The target was a toxin of the RelE/ParE family, from a type II toxin-antitoxin system of Pseudomonadota. Its sequence was: MKPLRFLGTSRNDLRGFPMETRHAVGMELNRVQCGGMPSDWKPMPTVGIGVYELRIRAGGEWRVIYAAKFAEAVYVLHAFQKKDQQTRQSDIDIAKRRYKTLGGPTHA

The site was a mostly helical surface bordered by a strand, with both charged and hydrophobic side chains. The binder, a 113-residue nanobody numbered sequentially along its chain, began as: QVQLVESGGGLVQPGRSLRLSCAASGYTIPIIESAWYRQAPGKQRELVASIFDSGGTYYADSVKGRFTISRDNGKNTVYLQMNSLKPEDTAVYYCNVDFGQYWGQGTQVTVSS

Co-folded model of the target and the binder:
Amino acid sequence: MKPLRFLGTSRNDLRGFPMETRHAVGMELNRVQCGGMPSDWKPMPTVGIGVYELRIRAGGEWRVIYAAKFAEAVYVLHAFQKKDQQTRQSDIDIAKRRYKTLGGPTHA
Amino acid sequence: QVQLVESGGGLVQPGRSLRLSCAASGYTIPIIESAWYRQAPGKQRELVASIFDSGGTYYADSVKGRFTISRDNGKNTVYLQMNSLKPEDTAVYYCNVDFGQYWGQGTQVTVSS
Repeated sequence: MKPLRFLGTSRNDLRGFPMETRHAVGMELNRVQCGGMPSDWKPMPTVGIGVYELRIRAGGEWRVIYAAKFAEAVYVLHAFQKKDQQTRQSDIDIAKRRYKTLGGPTHA
Repeated sequence: QVQLVESGGGLVQPGRSLRLSCAASGYTIPIIESAWYRQAPGKQRELVASIFDSGGTYYADSVKGRFTISRDNGKNTVYLQMNSLKPEDTAVYYCNVDFGQYWGQGTQVTVSS
């Protein structure tokens, strides 16, 4: 089972999720740590290869963008509430910025 | 460096109680979420209960009214009080913190007549 690492403010951003949503995130991330996929997910190629969005409906539309392609860990890049029909460019840009910190020569 | 150690498991008769403890050490940032999961032989690991830094709690339907999760302020210890135990509660019980960032090794609970 891969360890879980939170980038930037993503761990603290989960405090803003409703209680029911927070426990669902934990269950879904455990599936990802075991090499599986969440119950509801979407690939995020605009962020990077091996990047996915886990999706939760529990009093709103909640999203966690993560990278699972790295052998050393599952990286949580960004956690947010989706307020529009599409994921906002600002949320995509946050995930991209954090993803780029993982791809450097010192990390590989 | 971060370690979670579960204790309090054992063999008990149906209808009895056990209290599990999970002690965290080496954790240098505030814990946002603590949880108990369980895994019976041949089954998937399932969430039993969770508690958040706000004090909010969650329980699986199979344990509501029988189990209580709590935290000891200042000791980084989370507890699971398990009352009215049934054979179906037989499993290895694991604690974790922060949505599965760290996991304990597990403690066996066996409920058998």

At the outset, CDR1 lay against target R11 and R15, CDR2 covered target M19, R22 and H23, and CDR3 reached target F6, R11 and L14. All structures and effects on binding described here were computed rather than measured.

The first mutant combined F52Y and Q101E, and was predicted to bind less potently than the starting design. Binder F52 had rested on target M19 and R22, and binder Q101 on target F6. The mutant could not be placed reliably, so neither the added hydroxyl nor the added charge could be blamed. The starting sequence remained the working design.

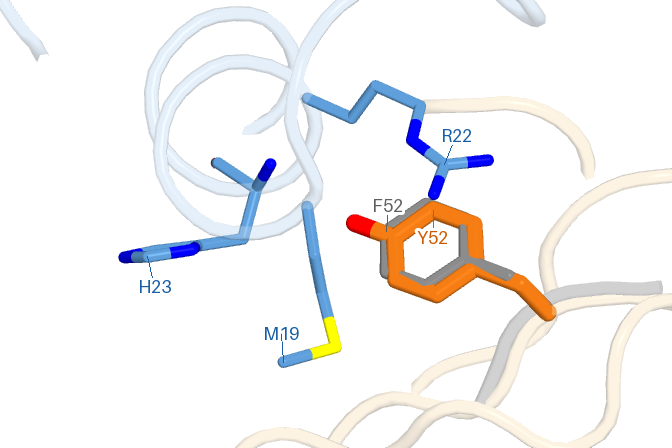
F52Y is laid onto the earlier pose, with the old side chain gray, the new one orange, and target M19, R22 and H23 blue. Each close-up shows one of several predicted models, with close polar atoms joined by dashes; the text goes by what most predictions agree on, which may be fewer bonds.

E33D shifted predicted binding strongly for the better. The CDR1 glutamate had made no steady contact, whereas aspartate lay against target R22 and formed a salt bridge with it. Neighboring binder P30 moved its backbone hydrogen bond from target R11 to R15. Since the charge was unchanged, removing one methylene probably put the carboxylate where the arginine could meet it. D33 entered the working design.

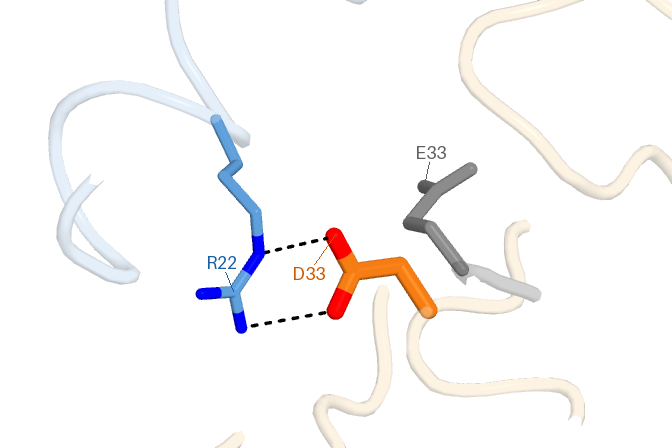
E33D is shown with target R22.

The mutant carrying D98S and F99L was expected to bind far more weakly than the working design. In CDR3, D98 had formed salt bridges with target R11 and R15, while F99 nestled among target F6, L14, R15 and R22. No dependable pose emerged. The loss of the charge, of the broad aromatic surface, or of both could have been responsible.

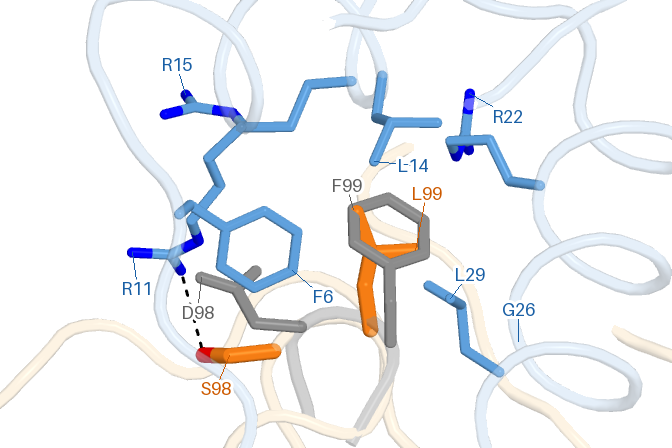
D98S and F99L are shown with target F6, R11, L14, R15 and R22.

I32F with Q101E rendered the binder more potent in the prediction. Phenylalanine kept the isoleucine's contacts with target R15 and R22, offering a flat face of the kind arginine often lies against. Glutamate stayed on target F6 and turned a hydrogen bond to target R11 into a salt bridge. Either could have helped, although Q101E had not sufficed earlier alongside F52Y. Both were carried forward.

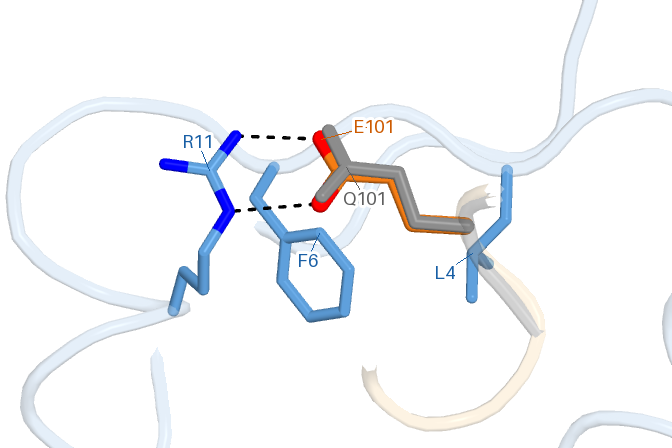
Q101E is shown with target L4, F6 and R11.

Placed in the working design, S50L and D98Y shifted computed binding sharply for the worse. Leucine in CDR2 pressed on target H23, which serine had only grazed. Tyrosine lay against target H23 and G26 and hydrogen-bonded to the histidine's backbone, but the aspartate's salt bridge to target R15 was gone. The added contacts apparently could not repay the lost charge pair or the cost of fitting larger residues.

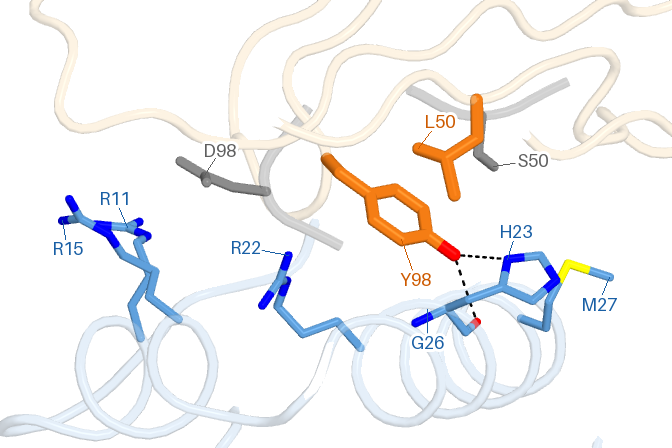
S50L and D98Y are shown with target R11, R15, H23 and G26.

The D53E and E101R mutant was modelled as a much weaker binder than the working design. The longer CDR2 acid switched its salt bridge from target R22 to R15, which binder D98 gave up in favor of target R11. Arginine at binder position 101 still touched target F6, but set a positive charge beside target R11, probably replacing attraction with repulsion.

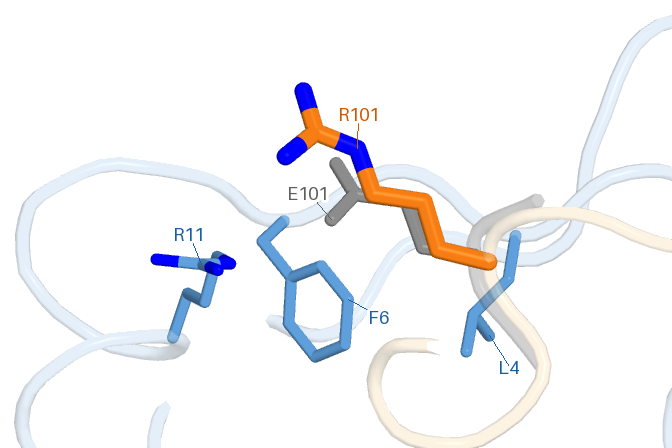
E101R is shown with target L4, F6 and R11.

D33R alone greatly reduced predicted binding potency. The aspartate's salt bridge to target R22 disappeared, the new arginine found no steady partner, and the nanobody shifted on the target. Together with E33D, this suggested that the position needed both a negative charge and a short reach.

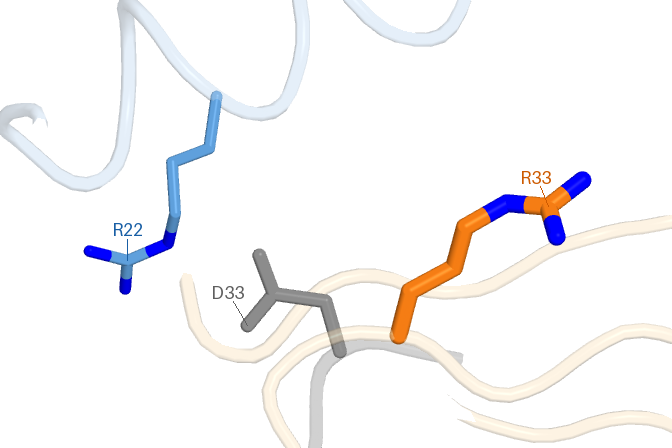
D33R is shown with target R22.

F32V with E101R moved predicted binding a long way in the unfavorable direction. Where binder F32 had covered target R15 and R22, the smaller valine merely brushed target R11. Binder R101 lay on target L4 and F6, but again faced the like charge of target R11. Lost packing and repulsion were both plausible causes.

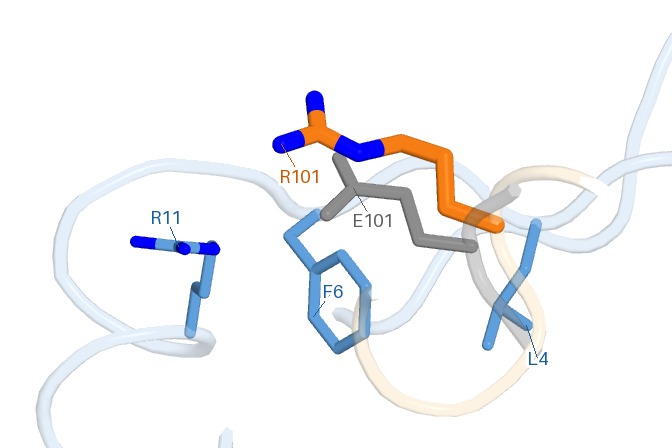
E101R is shown beside target L4, F6 and R11.

Against the working design, the F32I and G100V mutant was computed to bind far more weakly. Neither new residue held a steady contact, so the ring's packing on target R15 and R22 and the glycine's backbone hydrogen bond to target Q33 were both lost. Isoleucine had served at position 32 before, which cast suspicion on valine restricting the CDR3 backbone, though that effect was not isolated.

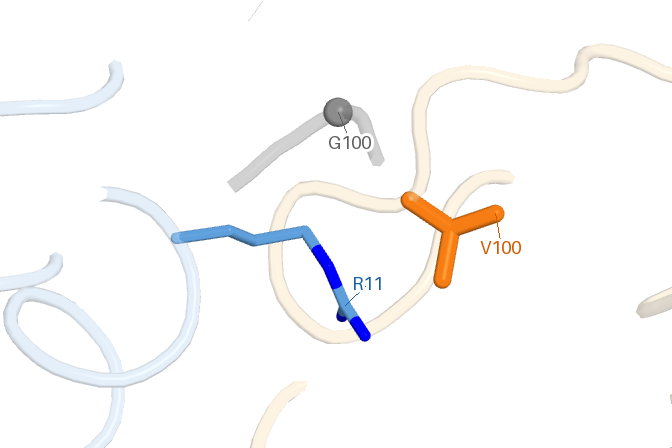
G100V is shown with target R11, the old binder laid onto the new pose.

Y58F and F99S together left the binder far less potent in the prediction. Binder Y58 had leaned on target H23, and binder F99 had filled the space among target F6, L14, R15, R22 and G26. The mutant's placement was uncertain. Removing a whole ring from that space seemed more costly than removing a hydroxyl from CDR2, but the two were not separated.

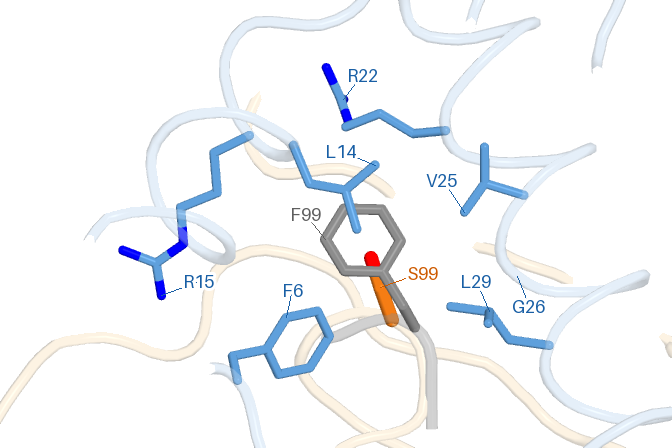
F99S is shown with target F6, L14, R15, R22 and G26.

Introducing G100Y and E101L caused a large unfavorable shift in expected binding. The old CDR3 residues had supplied a backbone hydrogen bond to target Q33 and a salt bridge to target R11. With no trustworthy pose to inspect, the loss of glycine's flexibility and of glutamate's charge remained only candidate explanations.

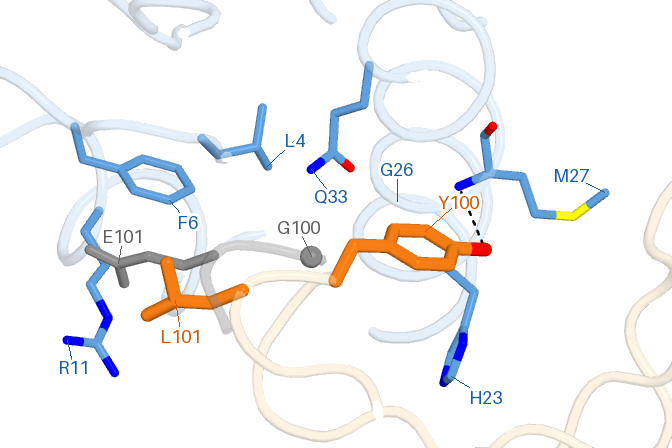
G100Y and E101L are shown with target F6, R11, M27 and Q33.

The F32Y and F99Y mutant was predicted to bind more tightly than the working design. Binder Y32 kept target R15 but left R22, while binder Y99 retained all the phenylalanine's partners. Hydrogen bonds appeared elsewhere, from binder Y37 to the backbone of target G26, from the backbone of binder R45 to target N30, and from binder S50 to target H23. The gain may therefore have come from a subtle reseating of the interface. Both tyrosines joined the working design.

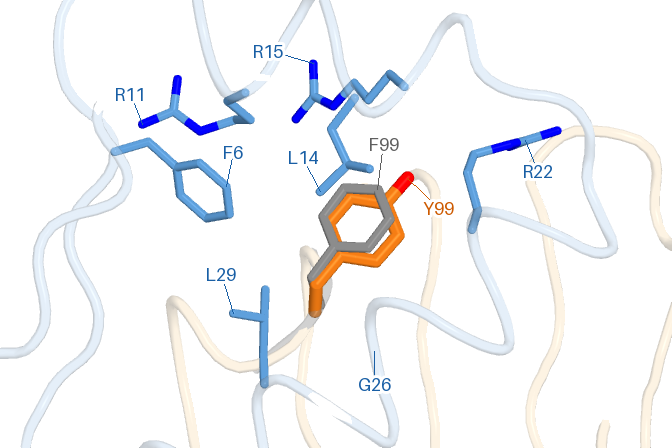
F99Y is shown with target F6, L14, R15, R22 and G26.

S50Y with Y58M rendered the modelled binder much less potent. Tyrosine at position 50 touched target H23 without the serine's hydrogen bond, and methionine at 58 kept target H23 but no longer reached M19. Binder F52 also lost target R22, suggesting that this part of CDR2 had little room for rearrangement.

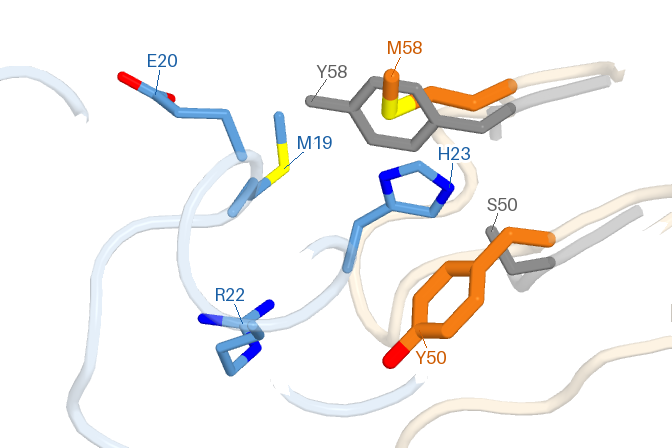
S50Y and Y58M are shown with target M19, E20, R22 and H23.

In the working design, S50Y and F52K shifted predicted binding steeply downward. They removed the serine that bonded to target H23 and the ring that spanned target M19, R22 and H23. No convincing pose was found. Crowding at position 50 and a positive lysine near target R22 were both possible liabilities.

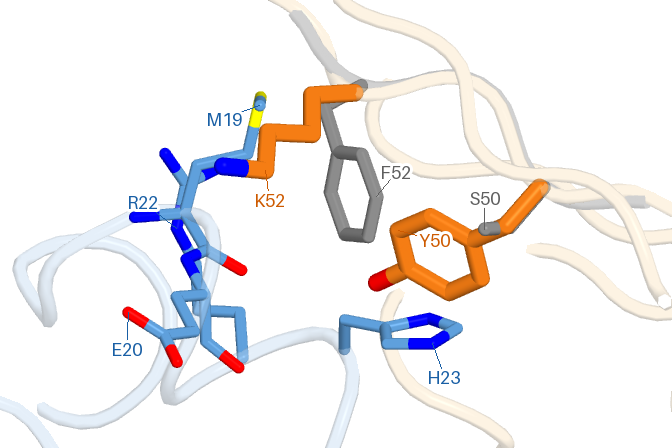
S50Y and F52K are laid onto the earlier pose beside target M19, E20, R22 and H23.

The single mutant F52W was expected to bind far more weakly than the working design. Tryptophan kept target M19 and H23 but lost R22, and the recently gained hydrogen bonds of binder Y37, R45 and S50 all vanished. Aromatic character alone was evidently insufficient, and the larger ring may have kept the surrounding surfaces from seating closely.

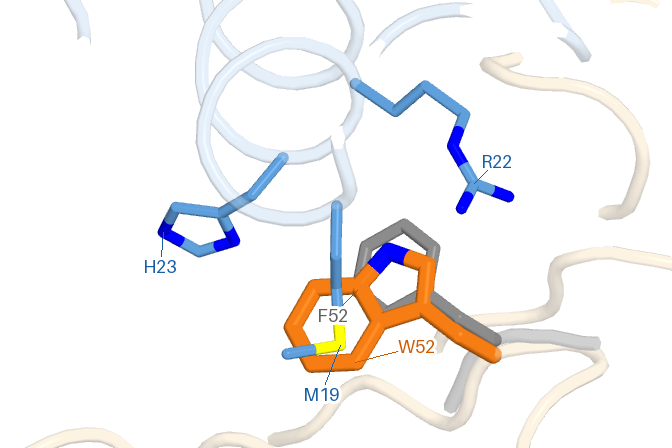
F52W is shown with target M19, R22 and H23.

Y32R left predicted binding potency about the same. Tyrosine had rested on target R15, and arginine brought a like charge close to that residue. The contacts did not explain why this was tolerated, but the result suggested that a ring at binder position 32 was dispensable here. The working design kept Y32.

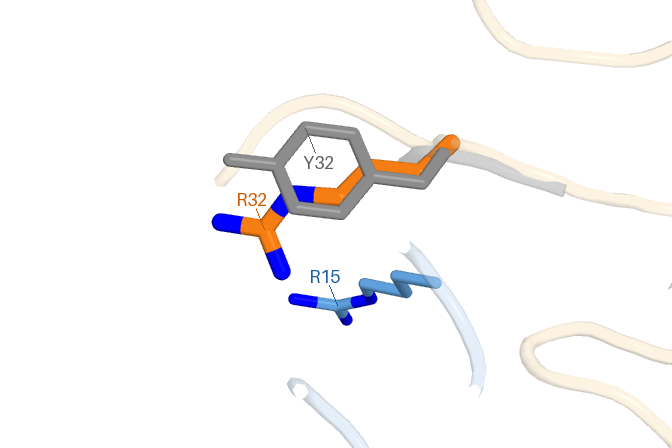
Y32R is shown with target R15.

Y32K with D33Y shifted computed binding heavily for the worse. Lysine still lay on target R15 and added a backbone hydrogen bond to target R22, but tyrosine made no lasting contact in place of the aspartate's salt bridge. Because position 32 had just tolerated a positive charge, losing binder D33 was the likelier cause.

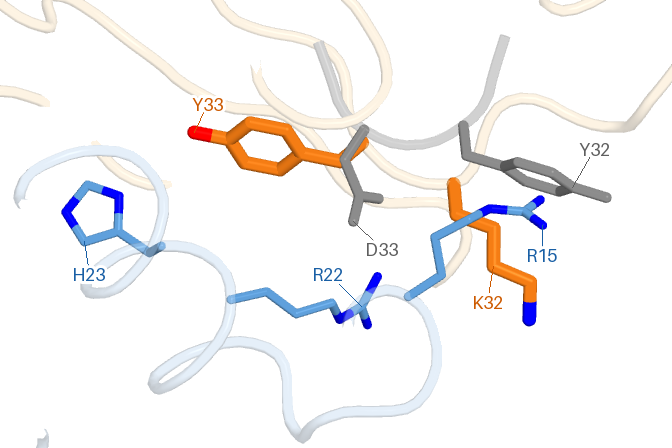
Y32K and D33Y are shown with target R15, R22 and H23.

The F52W and D98S mutant was predicted to bind much less tightly than the working design. Tryptophan this time kept target M19, R22 and H23, but serine only skimmed target L4, F6 and R11 and could not pair with R15. Binder D53 picked up that arginine, without rescuing the mutant. Since F52W had been damaging alone, the serine's share was uncertain.

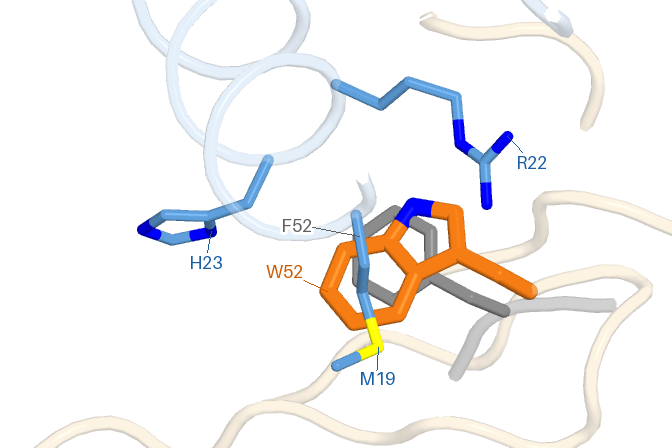
F52W is shown beside target M19, R22 and H23.

D33W with Y58R made the binder far less potent by prediction. The pair removed the acid that bridged to target R22 and the ring that lay across target M19 and H23. The mutant had no reliable pose, although the outcome agreed with the other replacements of binder D33.

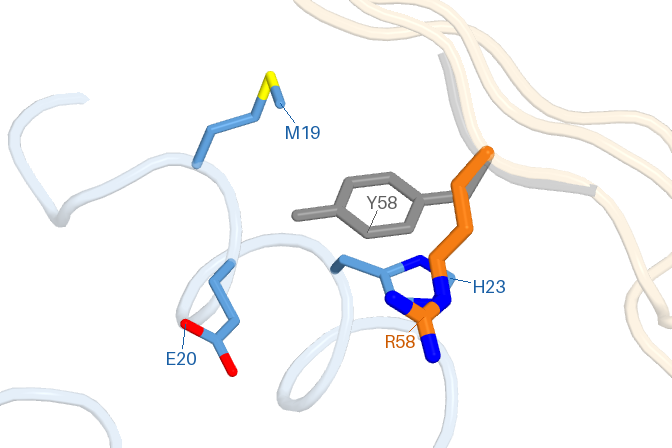
Y58R is laid onto the earlier pose beside target M19, E20 and H23.

The best design overall carried I32Y, E33D, F99Y and Q101E relative to the start. Its interface was modelled with confidence, and it was predicted to bind far better than the original. Its sequence was: QVQLVESGGGLVQPGRSLRLSCAASGYTIPIYDSAWYRQAPGKQRELVASIFDSGGTYYADSVKGRFTISRDNGKNTVYLQMNSLKPEDTAVYYCNVDYGEYWGQGTQVTVSS

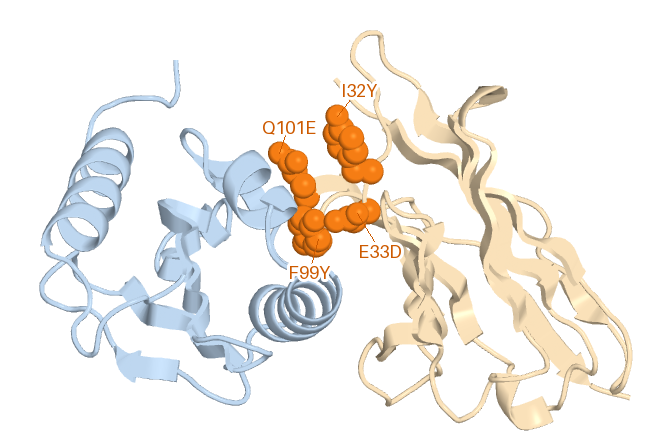
The final complex is shown with the target pale blue, the binder pale orange, and the side chains that differ from the start as orange spheres.

The predictions favored a binder that met the target's arginines with well-placed acids: D33 and D53 for target R22, D98 for target R15, and E101 for target R11. The clearest case was binder position 33, where aspartate far outperformed both glutamate and arginine. They also favored an aromatic ring at binder position 99, among target F6, L14 and the neighboring arginines, and binder F52 and Y58 over target M19 and H23. Small residues, serine at 50 and glycine at 100, supplied hydrogen bonds, while framework Y37, R45, L47 and W103 extended the interface toward target M1, M27, N30 and Q33. Binder position 32 was more permissive, accepting tyrosine or arginine.

The predictions disfavored removing the acid at binder position 33 and enlarging F52 to tryptophan. On the less direct evidence of paired substitutions, they also argued against a positive charge at 101, a neutral residue at 98, loss of the ring at 58 or 99, and added bulk at 50 or 100.